Side-chain choices for a minibinder against ribosomal protein L22 like 1

The target is ribosomal protein L22 like 1, a mammalian paralog of the large-subunit protein L22. The site is made mostly of loops, which present aromatic and aliphatic side chains alongside acidic residues and exposed backbone. The binder is a helical miniprotein of 70 residues.

Target sequence: MAPQKVKKPKRSVWKFGLDLTHPVEDGIFDSGNFEQFLREKVKVNGKTGNLGNVVHIERCKNKITVVSEKQFSKRYLKYLTKKYLKKNSLRDWLRVVASDKETYELRYFQISQDEDGSESED

Starting binder sequence: PMSEEERVERVEEIIKEIKENEEILSAREERKLLIEIIKLRMNMSKKNQKRFIEEVKELWRIFQKKEANQ

In silico complex, binder last:
């Protein structure tokens, strides 16, 4: 009994951004260190440190862009960013918030909405 | 470089300064002090980071209301 094919149509390229402007300008966030963290932690074929020509991580000013030729979700970028914030003792102050469909930004927590619930991938 | 004890003392001083001078401090001055607390905390043990978290978050909320009203 052979299972039916259930694979989704593949996109040729996945591209997501992360705006780091505010915390970098305040002097609490090292965007270069974060770029290196992403290069080391993004998994390709189940292995870290394996970007090759499949995943490109670019930094322009205070914005990081990740371009991938293999499946790469916006949520995965959020996960890695939260991991970095926790490692660097910033998770209590900074939130990873969607600024548009393919972009996150780092914001300080807000008086009326200081939870991970403002951006949800339902 | 500061010892952890010196960092803790400095954070305590900044918290006191904000609380005692809330009516005098501008929003910009208060923000600068709160950012300094975040910087000092990054270099503390997890135990000491936890000591200040709720109090500093409350001060941040008060600052944000002040900023919105000015």
């Amino acid at each position: 009994m052979a299972p039916q094919k259930v694979k989704k149509p593949k996109r040729s390229v996945w591209k997501f951004g992360l705006d780091l402007t505010h915390p970098v300008e305040d002097g609490i966030f090292d965007s270069g260190n974060f770029e290196q963290f992403l290069r080391e932690k993004v998994k390709v074929n189940g292995k870290t440190g394996n970007l090759g020509n499949v995943v490109h991580i670019e930094r322009c000013k205070n914005k990081i862009t990740v371009v991938s030729e293999k499946q790469f979700s916006k949520r995965y970028l959020k996960y890695l960013t939260k991991k970095y914030l926790k490692k660097n003792s910033l998770r209590d102050w900074l939130r990873v918030v969607a600024s548009d469909k393919e972009t996150y930004e780092l914001r300080y927590f807000q008086i009326s909405q200081d939870e991970d619930g403002s951006e949800s991938e339902d | 470089p500061m010892s952890e004890e010196e960092r803790v003392e400095r954070v305590e001083e900044i918290i006191k300064e904000i609380k005692e001078n809330e009516e005098i401090l501008s929003a910009r001055e208060e923000r600068k002090l709160l950012i300094e607390i975040i910087k000092l905390r990054m270099n503390m043990s997890k135990k000491n980071q936890k000591r200040f978290i709720e109090e500093v978050k409350e001060l941040w909320r008060i600052f944000q209301k002040k900023e919105a009203n000015q």

Every structure and outcome here reflects a computed view of the interface, with nothing measured at the bench.

In the starting model, binder helix 2 lays I35 against target D26 and Y108, I38 against I28 and W93, and M42 against I28 and L90. Its R31 and R41 form salt bridges with target D26 and D92, respectively. Binder helix 3 covers target W93 with I53, V56 and K57, then meets the target's Y108 to I111 stretch with W60, R61, Q64 and K65. Each variant is made from the running best, initially this design, and compared with it. Only improvements are carried forward.

1. V56→A leaves predicted binding about the same. This helix 3 residue rests against target W93, and alanine still reaches the ring despite having two fewer carbons. Binder W60 loses its hydrogen bond to the backbone of target F109, at no evident overall cost. The starting design remains the running best.

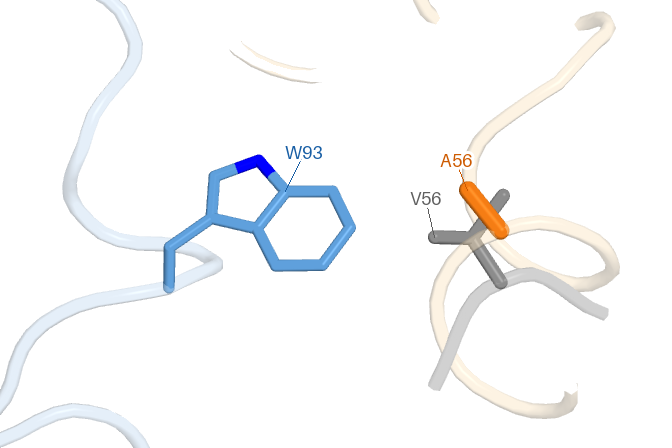
V56→A beside target W93, with the old side chain in gray, the new one in orange and the target in blue. The close-ups each come from a single predicted structure, whose polar contacts are dashed; the discussion ignores those that don't recur across predictions.

2. I35→F is predicted to diminish binding severely. The isoleucine, on helix 2, fits against target D26 and Y108, whereas the phenylalanine variant cannot be placed reliably on the target. Both side chains are hydrophobic, so the likely problem is shape, with a rigid ring too bulky for this spot.

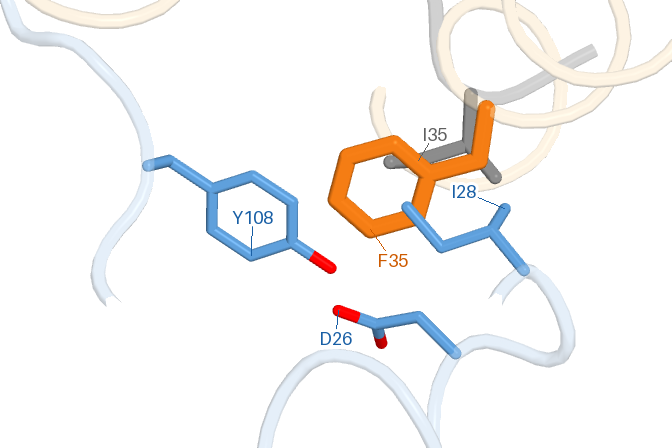
I35→F with target D26, I28 and Y108.

3. W60→V gives a far poorer predicted binder. On helix 3, the tryptophan lies against target Y108 and F109 and hydrogen bonds to the F109 backbone. The variant has no dependable binding geometry to inspect, but valine lacks both the broad ring and the side-chain NH, and either loss could matter.

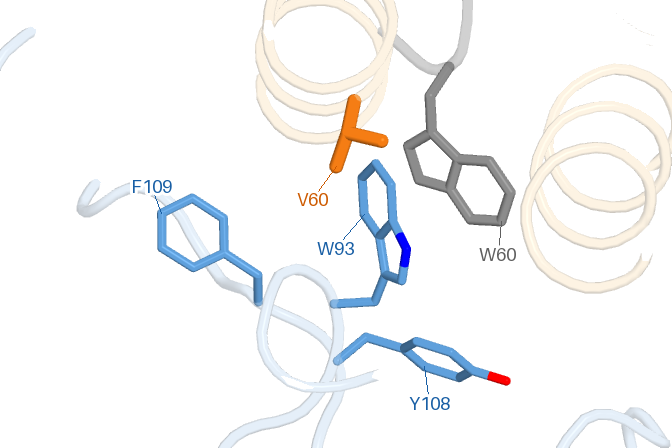
W60→V with target W93, Y108 and F109.

4. I38→V + K46→H is predicted to diminish binding. Binder I38 on helix 2 spans target I28 and W93, while K46 on helix 3 has no consistent partner. The variant's placement is uncertain. Shortening a side chain in the hydrophobic patch is the more plausible cause, although the paired mutations cannot be separated.

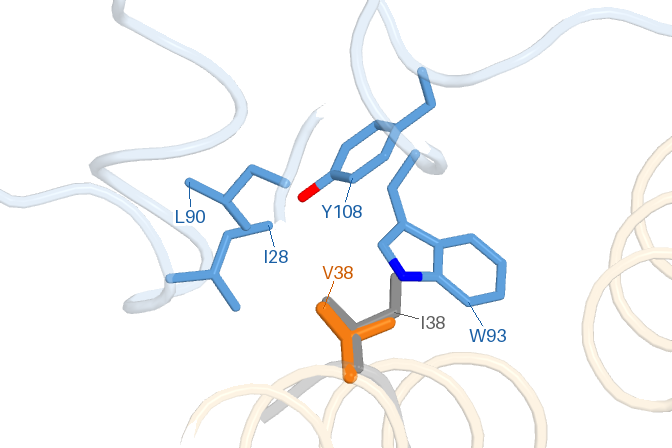
I38→V among target I28, L90, W93 and Y108.

5. L33→K + R41→W is predicted to boost binding. Both sit on helix 2, where position 33 makes no lasting target contact before or after. Binder R41 touches target W93, pairs with D92 and hydrogen bonds to the S89 backbone; tryptophan instead packs against those same residues. Elsewhere, binder Q49 loses its hydrogen bond to target S89, and binder W60 and Q64 lose packing on F109 and I111, respectively. A broad ring may bury enough surface to outweigh the lost polar interactions, which compete with water, but K33 could also contribute. Both mutations enter the running best.

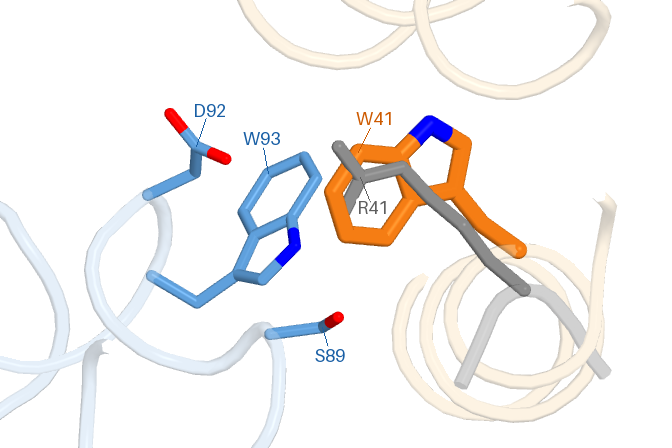
R41→W with target S89, D92 and W93.

6. W60→V, now on the new running best, again makes a much poorer predicted binder. Tryptophan packs against target Y108 and hydrogen bonds to the F109 backbone, while valine only grazes target W93 and F109. It appears too short to fill the space, and the added tryptophan at binder position 41 does not compensate.

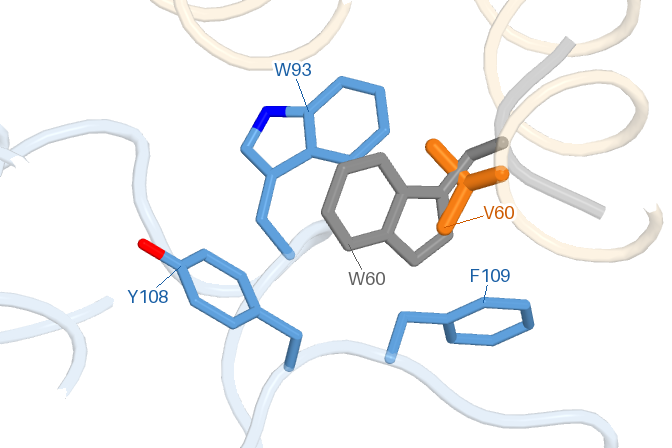
W60→V near target W93, Y108 and F109.

7. With M42→Y, predicted binding drops sharply. In the running best, this helix 2 methionine leans on target L90, and with tyrosine no trustworthy complex emerges. Methionine can bend to follow a surface, so a reasonable inference is that the larger, stiffer ring cannot be accommodated.

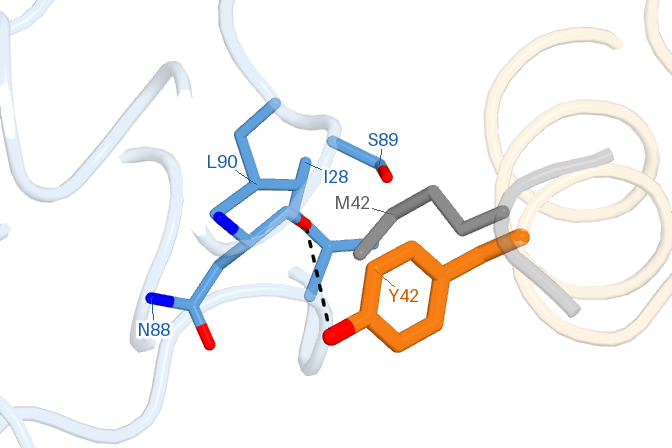
M42→Y with target I28, N88, S89 and L90.

8. R61→F makes no appreciable difference to predicted binding. Arginine and phenylalanine at this helix 3 position both contact target I111. The hydrocarbon portion of arginine presumably supplies what packing is useful here, and its charge seems dispensable. The running best keeps R61.

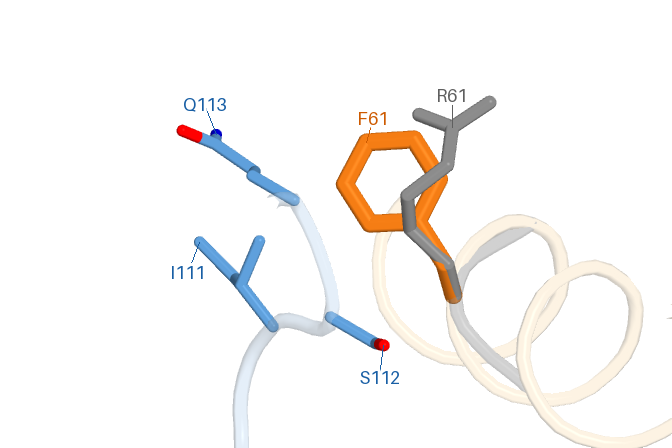
R61→F near target I111, S112 and Q113, with the old binder superimposed on the new pose.

9. Q64→S yields a poorer predicted binder. From late in helix 3, glutamine hydrogen bonds to the backbone of target F109 and I111 and lies against Q110. Serine maintains no contact with the target. Its hydroxyl can form hydrogen bonds too, but probably sits too close to the helix to reach this loop.

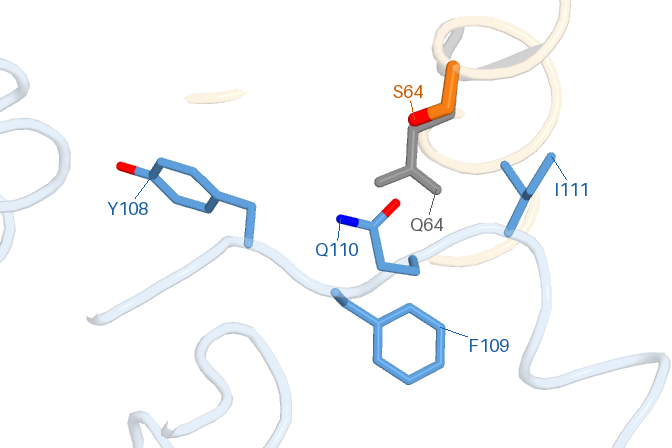
Q64→S with target Y108, F109, Q110 and I111.

10. M42→Q is about neutral for predicted binding. Glutamine preserves the contact with target L90 and adds a hydrogen bond to the backbone of target N88. It resembles methionine in length and flexibility, and the new bond may only repay the cost of stripping water from the amide. The mutation is not kept.

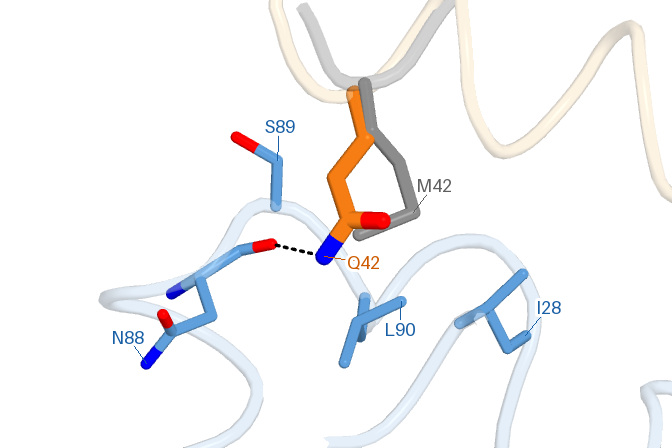
M42→Q beside target I28, N88, S89 and L90.

11. V56→A, this time alongside K33 and W41, is predicted to boost binding. Alanine again retains the contact with target W93. Binder W60 regains packing on target F109, while binder K57 comes near target R95, a pairing of like charges. The smaller side chain may let helix 3 settle differently now that W41 also touches target W93. The same mutation is neutral in variant 1, so its value depends on the surrounding sequence. A56 joins the running best.

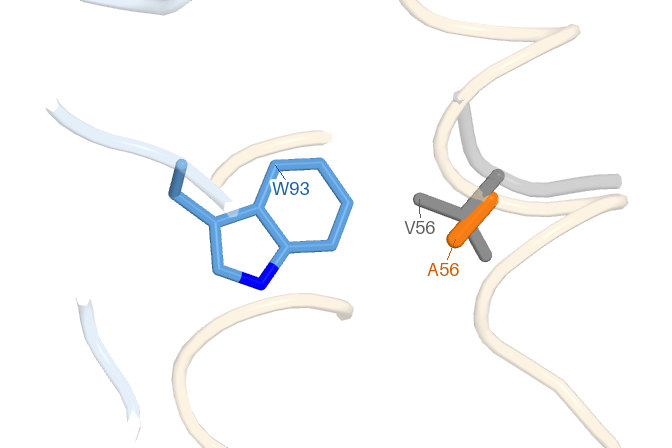
V56→A next to target W93.

12. M42→I produces a better predicted binder. Methionine contacts target I28 and L90 in the current model, whereas isoleucine contacts S89 and L90. A compact, branched side chain may suit this loop while giving up less freedom on binding. That would fit with flexible glutamine merely matching methionine and bulky tyrosine faring much worse. I42 is carried forward.

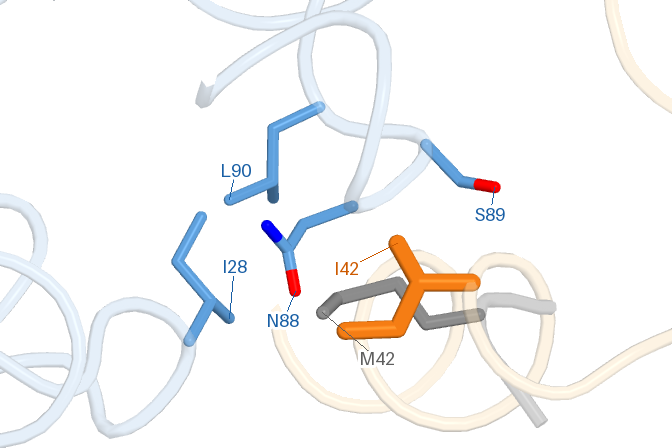
M42→I with target I28, N88, S89 and L90.

13. K19→E is predicted to diminish binding. The position is on helix 1, and neither residue has a steady partner on the target. Binder Q64 gains contact with target Q110, and binder K57 moves away from the like charge of target R95, neither of which looks harmful. The contacts do not explain the result; reversing the charge might affect the binder's own fold or longer-range electrostatics.

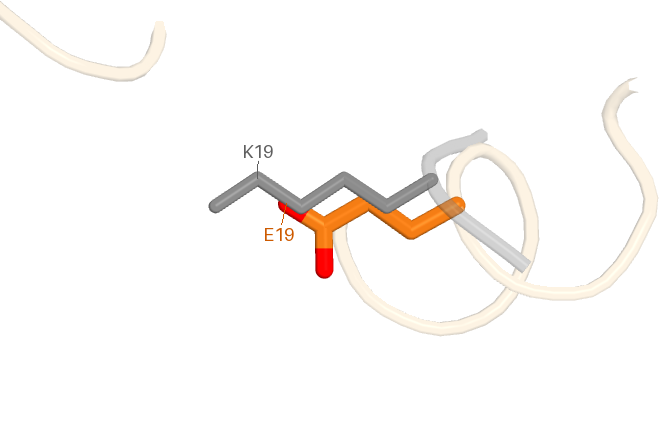
K19→E, with no target residue near enough to be drawn.

14. K16→R + I53→K leaves predicted binding essentially level. Position 16 on helix 1 stays out of the interface. On helix 3, I53 packs against target D92 and W93, while lysine gives up W93 and adds a salt bridge to its D92 contact. Binder K46 gains a hydrogen bond to target S89 and binder Q64 touches I111, but binder K39 loses its bond to the D26 backbone. Gains and losses seem to cancel, and neither mutation is retained.

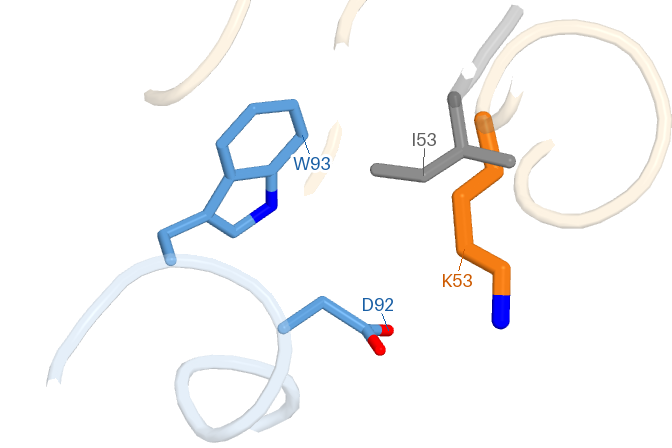
I53→K with target D92 and W93.

15. I62→A + Q64→L is a poorer predicted binder. Both are on helix 3, where position 62 has no regular target contact in either form. Leucine cannot reproduce the hydrogen bond from Q64 to the backbone of target F109, and only brushes Q110 and I111. Binder K39 also loses its bond to the target D26 backbone. Variant 9 makes position 64 the likelier cause, though an effect of A62 is not excluded.

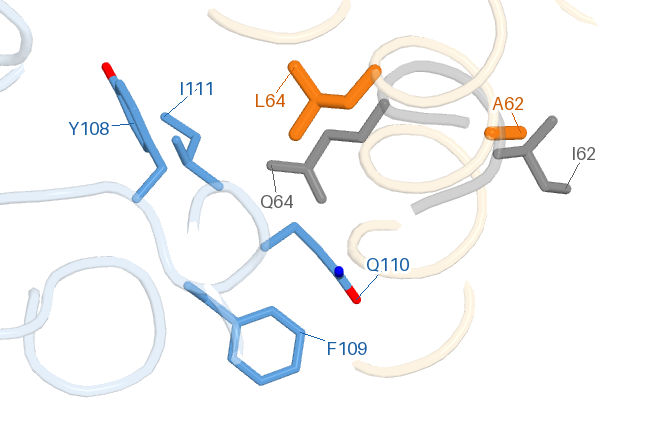
Q64→L and I62→A with target Y108, F109, Q110 and I111.

16. I35→R + I38→V is predicted to diminish binding greatly. Together these helix 2 isoleucines cover target D26, I28, W93 and Y108, and without them the binder finds no convincing position. Arginine might seem a good partner for D26, but it also brings a long, charged group to a largely hydrophobic patch, while valine removes packing next door. Either or both could be responsible.

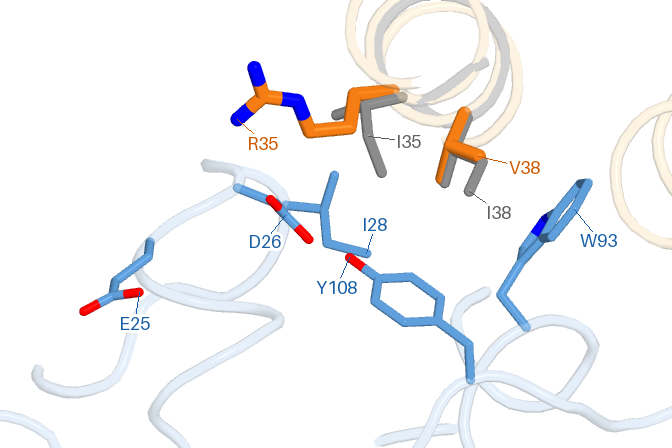
I35→R and I38→V near target D26, I28, W93 and Y108, with the variant superimposed on the earlier design's pose.

17. I35→L lowers predicted binding. Leucine touches target D26 and Y108 just as isoleucine does, and binder K57 is no longer close to target R95, so the contacts offer no clear explanation. Since the two side chains are isomers, the position of the branch probably affects how snugly they fit. The running best keeps I35.

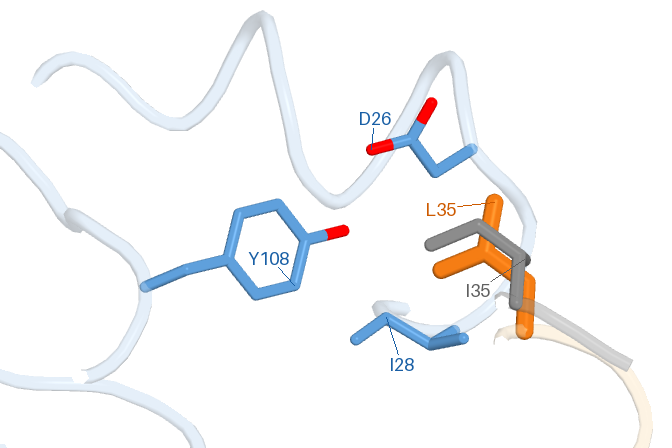
I35→L with target D26, I28 and Y108.

18. K39→Q + Q64→I makes a far poorer predicted binder. On helix 2, K39 hydrogen bonds to the backbone of target D26 and lies along G27 and I28; glutamine keeps only the I28 contact. At position 64, isoleucine loses the bond to the target F109 backbone and scarcely reaches Q110 and I111. Loosening both helices from the target backbone may explain the size of the drop, but the share due to each mutation is unknown.

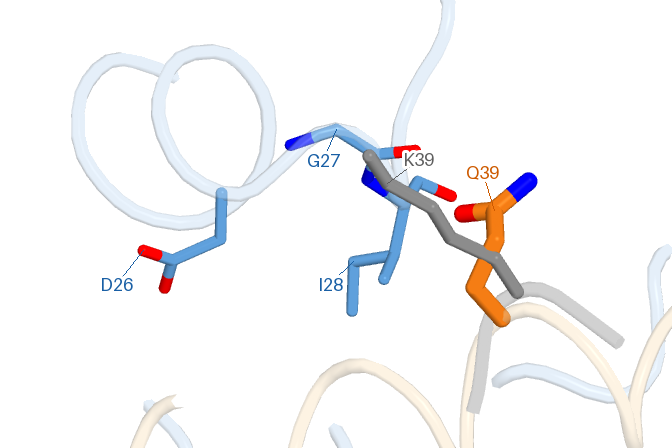
K39→Q with target D26, G27 and I28.

The best design overall is variant 12, which carries L33→K + R41→W + M42→I + V56→A. It is a far better predicted binder than the starting design, and its interface is modelled with confidence.

Final binder sequence: PMSEEERVERVEEIIKEIKENEEILSAREERKKLIEIIKLWINMSKKNQKRFIEEAKELWRIFQKKEANQ

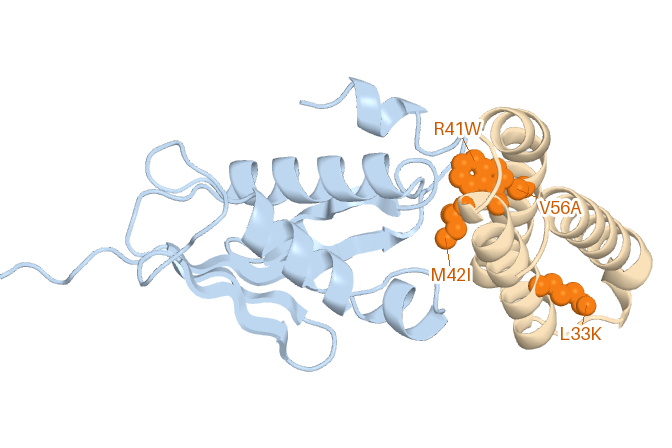
The final complex, with the target in pale blue, the binder in pale orange and the side chains that differ from the start as orange spheres.

The predictions favor closely fitted hydrophobic side chains over target I28, L90, W93 and Y108. Binder position 35 prefers isoleucine, with leucine poorer and phenylalanine much poorer. I38 also looks worth keeping, although valine appears there only alongside other mutations. Position 42 does best with isoleucine, tolerates methionine or glutamine, and disfavors tyrosine. Position 60 strongly prefers tryptophan to valine against target Y108 and F109. Around target W93, the favored combination is a large W41, introduced together with K33, and a small A56, which helps only once that pair is present.

Around this core, the predictions favor polar side chains long enough to reach the target backbone. The clearest case is binder Q64 bonding to target F109, with less direct support for binder K39 bonding to D26. Binder R31 and K57 form salt bridges with target D26 and D92 in the final model, but neither is tested by mutation. Position 61 accepts phenylalanine, and position 53 accepts lysine in a paired variant, with no gain from either. The changes to avoid are aromatic bulk at 35 or 42, a small residue at 60, a short or nonpolar residue at 64, and glutamate at 19, even though that position lies outside the modelled interface.